The target was the low molecular weight protein arginine phosphatase of Halalkalibacter oceani.

Target sequence: MDEQELIALSKKKILFVCTGNTCRSPMAEALLRSRAADVEVKSAGIHALPSMPASDGTRAILEEKAIAPDHTSQAVSADLLTWADLVLTMTRSHKEAIQLLFPETSEHVHTLKEFVDDESEEVDIADPIGGSLEDYRQTAKEIERCLDKLTHKLANL

Starting minibinder sequence: QEEREFERFDRELDREFDREIEEFKRQFEKYAKKFNKFAKSGKSDEDKEEKEELKERFLEAKQQFEEFKESMEKFREEIREKLEERRRRSQ

Structure prediction before any mutation:
């Protein structure tokens, strides 16, 4: 096995999950991908229409950060859960839904905040859907704080 | 305590699903409003191509919304059935 094959085998595979895979989880996916070249990242929704773009708010935030807002939505599946080394949900209820629907393939599912030991009083990432651009910006800021902690934690694995 | 957690989970998921439906409805109504305004304008041949493209997006959004509503109702039922089954097994 050559060095390039060894490097590919060490790459962590991360799946972010929210409800519709258009607002929070695509934002987290794009933000992590822009921060960490040594991870492979995808996102999904516990109930998502296929092939939807990210919401206008998420696209606007990513464009403010000079990140291409390329996204097509997908539903959580057994294949995605098996692909992922780590599944990070936006909320506790998302985690519980995955555990209910896929009990045999959900042992590596955590909320993002719990996995990074976030100390905020809020246990869930705020849902900006239907809100203003400022609501999306606050959600992005919350996700970014968690991603900073996540990248440090992943580097120490 | 466990019964309260099941009720909380069910309510929180319903709330999130309702918000997704309302957002999709809002976007669909936005396209419908745009289409109605454009259909009334009576503009040039260039506008005909734009009108046809907007009509296609409107019909696609309408179809996606109807499919989403239908699949959401079935998904809510599936969640509740699995939650009830889990509750029975934990007794």
């Amino acid at each position: 096995m050559d060095e390039q094959e060894l490097i590919a085998l060490s790459k962590k595979k991360i799946l972010f999950v929210c409800t519709g895979n258009t607002c929070r989880s695509p934002m987290a996916e794009a933000l992590l991908r822009s921060r960490a070249a040594d991870v492979e990242v995808k996102s999904a929704g516990i109930h998502a229409l296929p092939s939807m773009p990210a919401s206008d708010g998420t696209r606007a935030i990513l464009e403010e950060k000079a990140i291409a807002p390329d996204h097509t939505s997908q539903a959580v599946s057994a294949d995605l859960l098996t692909w992922a080394d780590l599944v990070l949900t936006m909320t506790r209820s998302h985690k519980e839904a995955i555990q209910l629907l896929f009990p045999e393939t959900s042992e590596h599912v955590h909320t993002l905040k719990e996995f990074v030991d976030d100390e905020s009083e809020e246990v869930d990432i705020a849902d900006p859907i239907g809100g203003s651009l400022e609501d999306y910006r606050q959600t992005a800021k919350e996700i970014e704080r968690c991603l900073d902690k996540l990248t440090h934690k992943l580097a120490n694995l | 305590q466990e019964e309260r957690e099941f009720e909380r989970f069910d309510r929180e998921l319903d709330r999130e699903f309702d918000r997704e439906i309302e957002e999709f409805k809002r976007q669909f109504e936005k396209y419908a409003k745009k289409f109605n305004k454009f259909a009334k304008s009576g503009k040039s041949d260039e506008d005909k191509e734009e009108k046809e493209e907007l009509k296609e997006r409107f019909l696609e959004a309408k179809q996606q919304f109807e499919e989403f509503k239908e699949s959401m109702e079935k998904f809510r039922e599936e969640i509740r059935e699995k939650l009830e089954e889990r509750r029975r097994r934990s007794q």

All structures and binding outcomes here are computed predictions, not measurements.

## Mutant 1: F9->G and Q64->F

With F9->G and Q64->F introduced, the binder's predicted affinity for the target fell. F9, on the binder's first helix, had rested against target S93, E96, A97 and L100, whereas glycine made only a backbone hydrogen bond to S93. Position 64, on the second helix, had no lasting target contact before or after. Losing the F9 ring was the likelier cause, although neither mutation was tested alone. The starting design remained the reference.

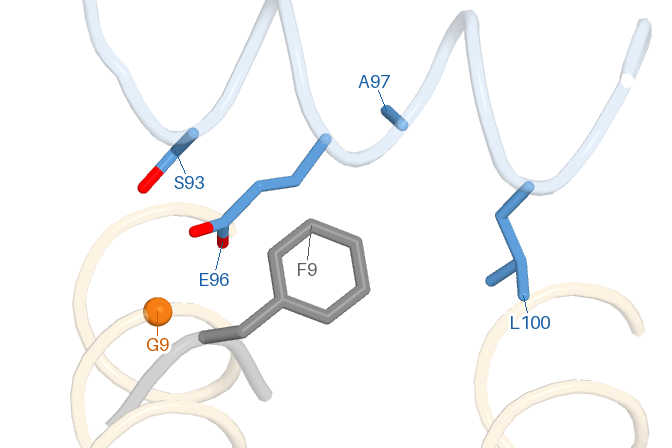
Binder F9->G near target S93, E96, A97 and L100, with the old side chain in gray, the new one in orange and target residues in blue. In every panel, a dashed line is a polar contact in that particular model; some don't hold up in repeat predictions, and the text doesn't count them.

## Mutant 2: E16->R, F17->K and F68->L

In the modelled complex, the combination of E16->R, F17->K and F68->L was a strongly affinity-reducing change. Binder E16 had formed a salt bridge with target R24 and hydrogen bonds with target T19 and H94; arginine merely leaned on T19. Binder K17 lost the phenylalanine's contacts with target T19 and I46, while L68 kept target L49 but lost H47. Any of these losses could have contributed, and the reference was kept.

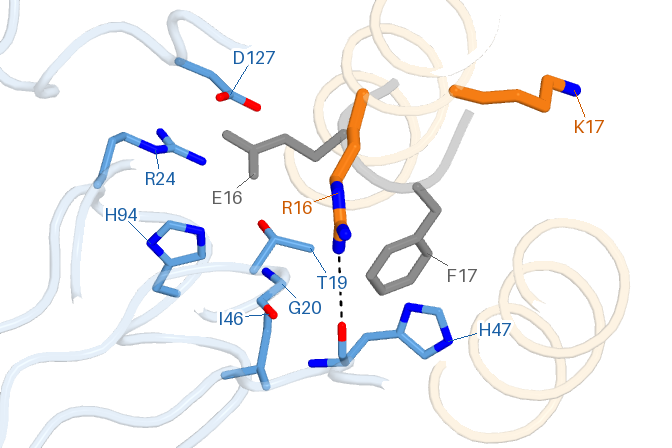
Binder E16->R and F17->K near target T19, R24, I46, H94 and D127.

## Mutant 3: L83->Y

According to the prediction, the L83->Y variant bound the target better than the reference. Both side chains, late in the binder's second helix, lay against target L100, and the broader ring may have covered that leucine more fully. Elsewhere, target H47 gained contact with binder F17 and a backbone hydrogen bond from binder S71, while binder K82 left target L101. This mutant became the reference.

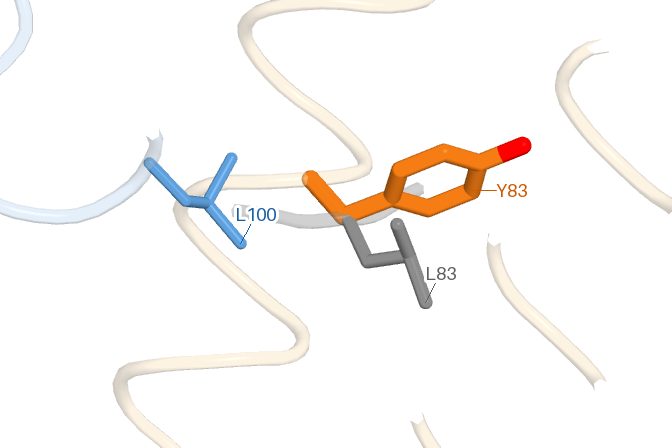
Binder L83->Y beside target L100.

## Mutant 4: F68->Y and M72->Y

Engineered into the reference, F68->Y and M72->Y tightened predicted binding. Binder Y68 kept the ring's contacts with target loop residues H47 and L49 and added a hydrogen bond to the H47 backbone. Binder Y72 only grazed H47, where methionine had packed and made a backbone hydrogen bond. Binder S71 also lost its backbone bond to H47, while Q64 reached target L49. The added hydroxyl of Y68 was a plausible source of the gain, but its effect was not isolated. Both mutations were carried forward.

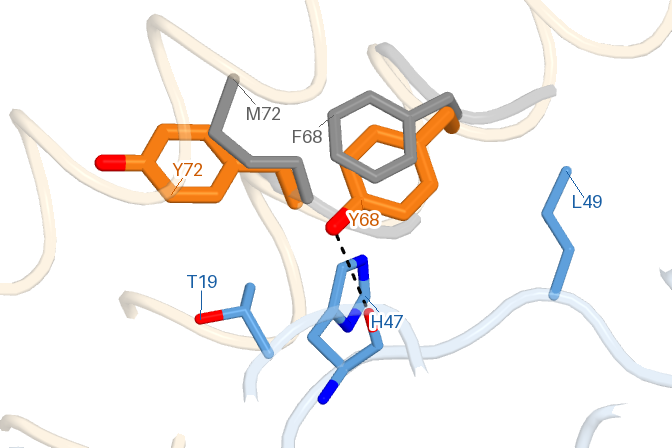
Binder F68->Y and M72->Y near target T19, H47 and L49.

## Mutant 5: R86->A

With R86->A introduced, computed affinity held steady. Near the end of the binder's second helix, arginine had lain against target L100, which the short alanine scarcely reached. That contact appeared dispensable, perhaps because other binder residues also covered L100. The reference kept R86.

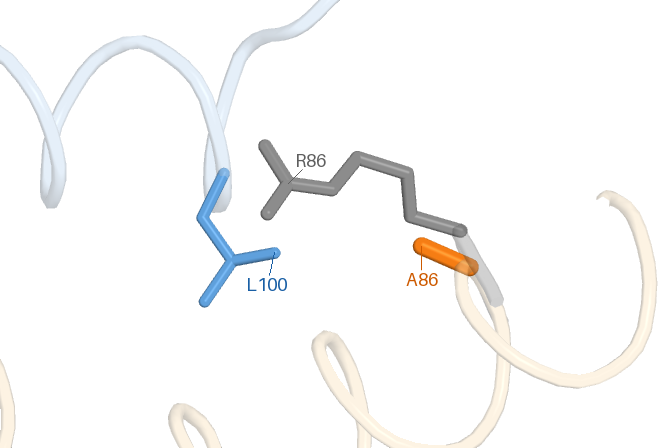
Binder R86->A beside target L100.

## Mutant 6: E16->R

For the binder in complex with the target, E16->R alone was predicted to be a strongly affinity-reducing change. Glutamate had hydrogen-bonded to target T19 and paired with target R24. Arginine instead put a positive charge beside R24, and binder F17 lost its contacts with target T19 and H47.

The arginine did find new partners on the target, forming a hydrogen bond with T22 and a salt bridge with D127 and touching I129, but these did not compensate. The site seemed to favor an acid, as might be expected of an enzyme that recognizes phosphate. The mutation was dropped.

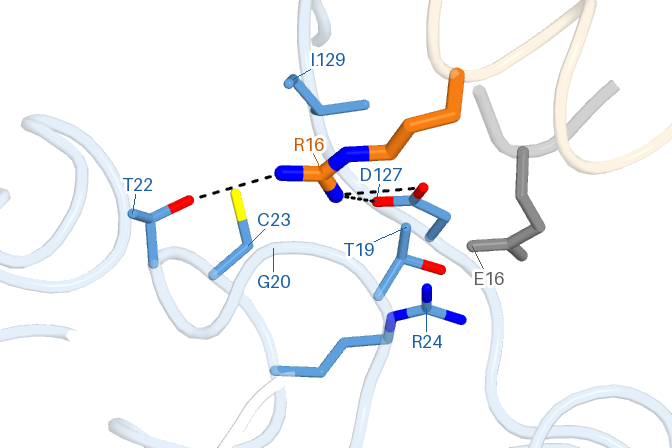
Binder E16->R among target T19, T22, R24, D127 and I129.

## Mutant 7: F75->Y

The F75->Y variant was predicted to bind about as well as the reference. On the binder's second helix, tyrosine retained the contacts with target I46, H47 and L101 and added a hydrogen bond to the I46 backbone. A polar group must give up water to enter an interface, so the new bond may only have repaid that cost. F75 stayed.

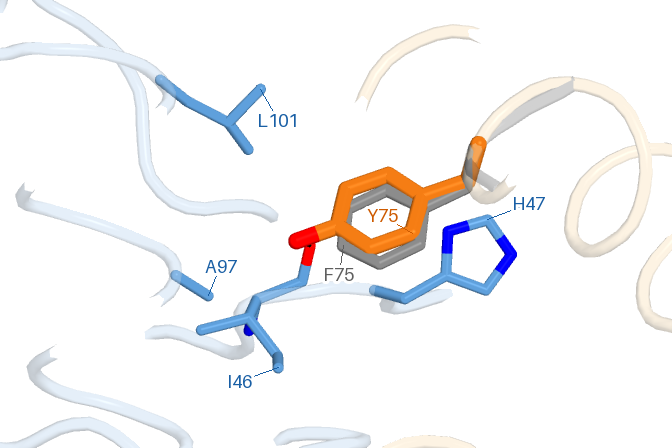
Binder F75->Y near target I46, H47, A97 and L101.

## Mutant 8: F24->Y, Q64->N and Y72->H

Built into the reference together, F24->Y, Q64->N and Y72->H tightened modelled binding. Binder positions 24 and 64, one on each helix, met target L49 and M52 both before and after, and position 72 still only brushed target H47. The contacts therefore did not explain the gain, and no single mutation could be credited. All three entered the new reference.

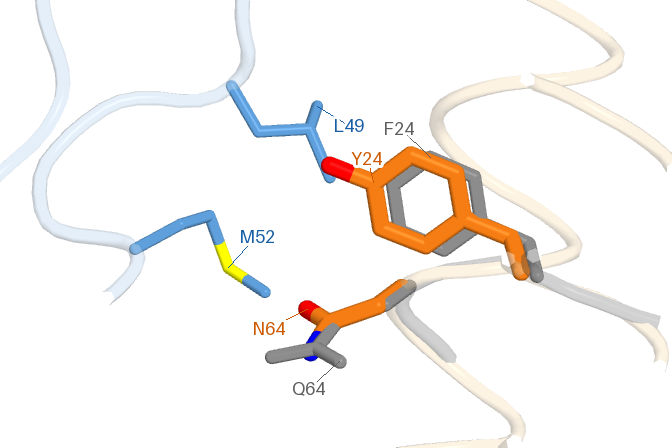
Binder F24->Y and Q64->N beside target L49 and M52.

## Mutant 9: E81->K

With E81->K introduced, predicted affinity stayed about level. Neither side chain at this position on the binder's second helix made a persistent target contact, which probably explained why even a charge reversal mattered so little. The reference was unchanged.

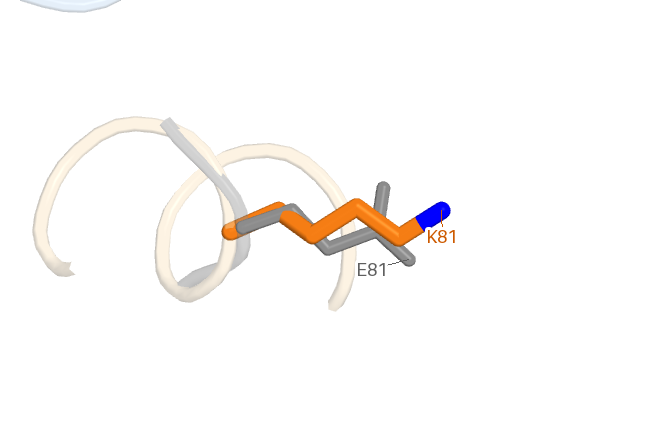
Binder E81->K, with no target residue close enough to be drawn.

## Mutant 10: E5->T

In the computed complex, E5->T was an affinity-neutral change. Early in the binder's first helix, E5 had sat near the similarly charged target E96, while threonine had no regular partner. Binder Y24 also lost contact with target M52. Any repulsion relieved was apparently small or offset, and E5 was retained.

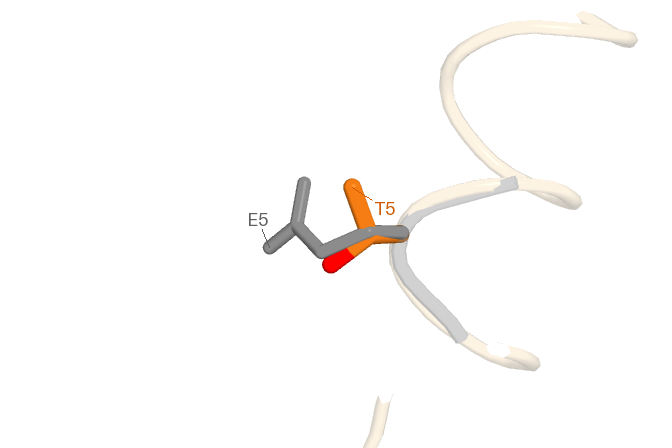
Binder E5->T, with no target residue near enough to show.

## Mutant 11: R19->M

According to the prediction, the R19->M variant bound much as the reference did. Methionine preserved the packing of this first-helix position against target D127 and I129, but could not form the salt bridge with D127. This suggested that the charge pair contributed little overall. The reference kept R19.

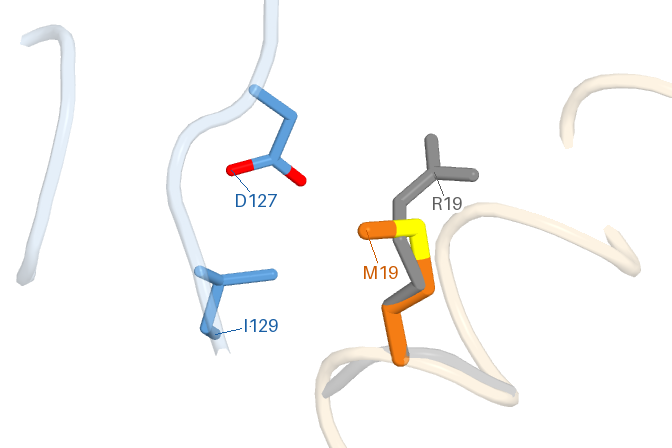
Binder R19->M beside target D127 and I129.

## Mutant 12: F17->H

Engineered into the reference, F17->H preserved predicted binding. Phenylalanine had touched target T19 and H47, and the smaller, more polar ring kept only H47. New hydrogen bonds from binder E16 to target H94 and from binder Y68 to target H47 may have balanced the loss. The mutation was not carried forward.

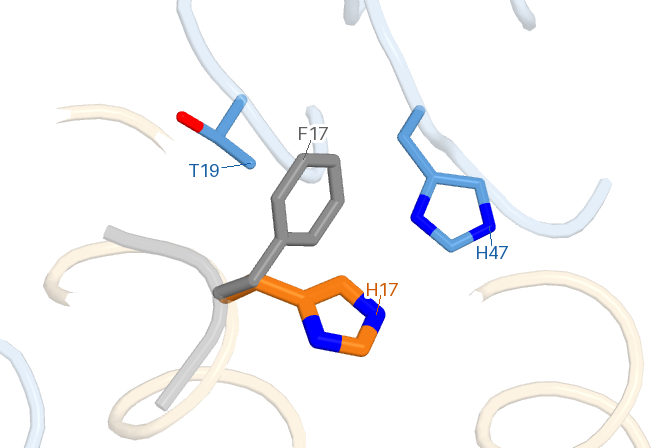
Binder F17->H near target T19 and H47.

## Mutant 13: D10->V

With D10->V in place, modelled affinity held steady. Neither aspartate nor valine engaged the target consistently from this spot on the binder's first helix. Shifts elsewhere, including a hydrogen bond gained between binder E16 and target H94, brought no clear benefit. D10 stayed.

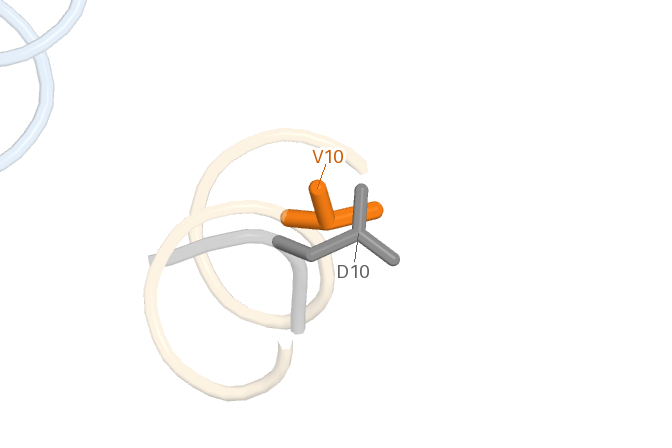
Binder D10->V, with no target residue within drawing range.

## Mutant 14: R19->M and S71->T

Taken together, R19->M and S71->T were predicted to be affinity-neutral. Binder M19 again gave up the salt bridge while staying against target D127 and I129. On the second helix, threonine kept serine's hydrogen bond to target H47, consistent with either hydroxyl side chain serving there. Neither mutation was adopted.

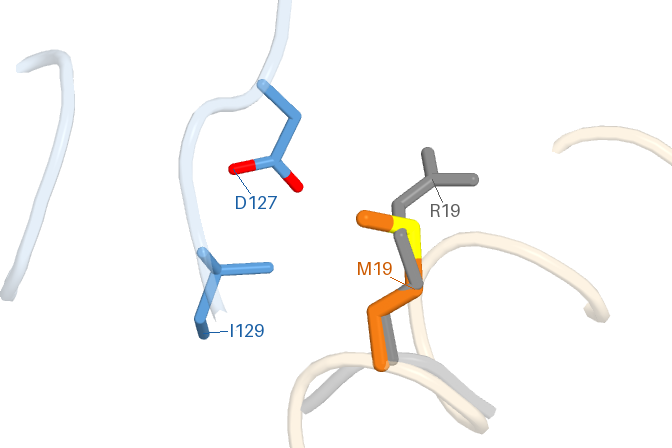
Binder R19->M with target D127 and I129.

## Mutant 15: E16->D

The E16->D variant was computed to bind about as well as the reference. The shorter acid kept the hydrogen bond to target T19 and remained near target D127, but lost the salt bridge with target R24. Set beside the large predicted loss with arginine, this suggested that a compatible charge and the T19 bond mattered more than the salt bridge itself. E16 was retained.

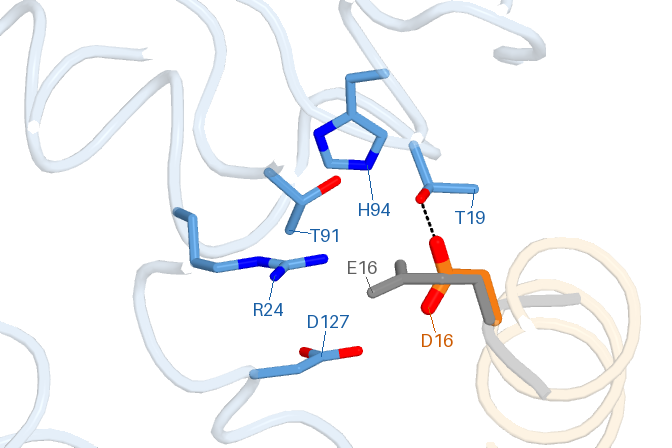
Binder E16->D among target T19, R24, T91, H94 and D127.

## Mutant 16: I79->H

Placed in the reference, I79->H left predicted binding about the same. On the binder's second helix, isoleucine had contacted target A97 and L101. Histidine lay against target E96, A97 and L100 and hydrogen-bonded to E96, while binder R8 lost its salbridge-forming contact with that glutamate. The gains and losses may have cancelled, and I79 stayed.

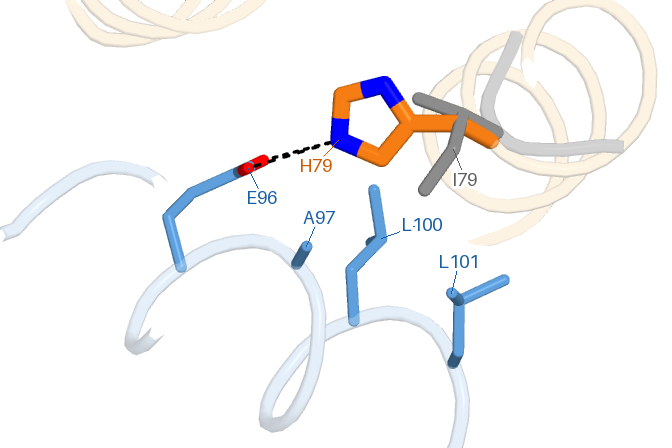
Binder I79->H near target E96, A97, L100 and L101.

## Mutant 17: R19->Q

With R19->Q introduced, expected affinity was essentially unchanged. Glutamine still touched target I129 but lost both the packing and the salt bridge with target D127. As with methionine, the result implied that binder position 19 did not need a positive charge. The reference was kept.

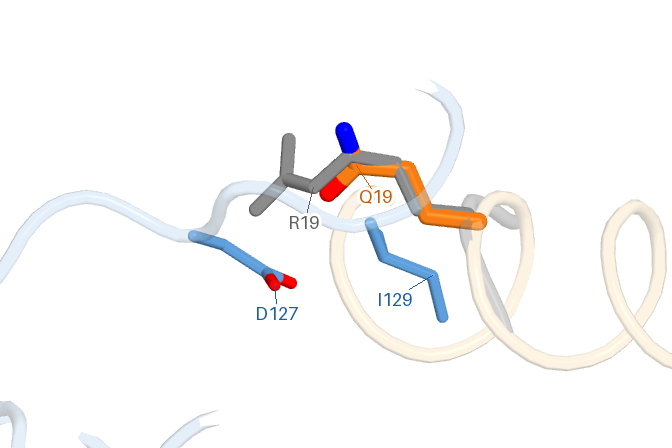
Binder R19->Q beside target D127 and I129.

## The resulting design

The best design overall was mutant 8, which carried F24->Y, Q64->N, F68->Y, M72->H (by way of tyrosine) and L83->Y. It was predicted to bind far better than the starting design, and its interface was modelled with confidence.

Final sequence: QEEREFERFDRELDREFDREIEEYKRQFEKYAKKFNKFAKSGKSDEDKEEKEELKERFLEAKQNFEEYKESHEKFREEIREKYEERRRRSQ

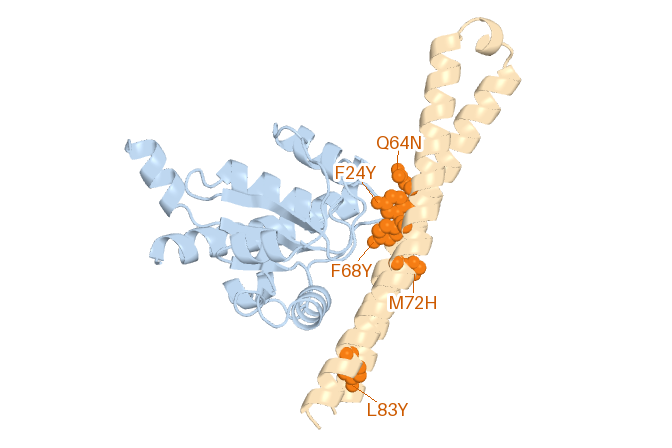
The whole final complex, with the target in pale blue, the binder in pale orange and the side chains that differ from the start as orange spheres.

## What the predictions favored

The clearest preference was for an acid at binder position 16, facing target T19 and R24. Glutamate and aspartate both served.

Around the target loop spanning I46 to M52, the predictions favored aromatic side chains supported by hydrogen bonds: tyrosine at binder position 68, phenylalanine or tyrosine at 75, phenylalanine or histidine at 17, and serine or threonine at 71. Binder Y68 was tested only alongside another mutation, and Y24, N64 and H72 were likewise favored only as a group. Against the target helix bearing A97 and L100, large rings were preferred, with tyrosine at binder position 83 and probably phenylalanine at 9.

The changes to avoid were arginine at binder position 16 and, less certainly, removal of the rings at 9, 17 and 68. Binder positions 5, 10, 19, 79, 81 and 86 tolerated the substitutions tried without a clear gain, and an extra hydrogen bond was not in itself enough to raise predicted affinity.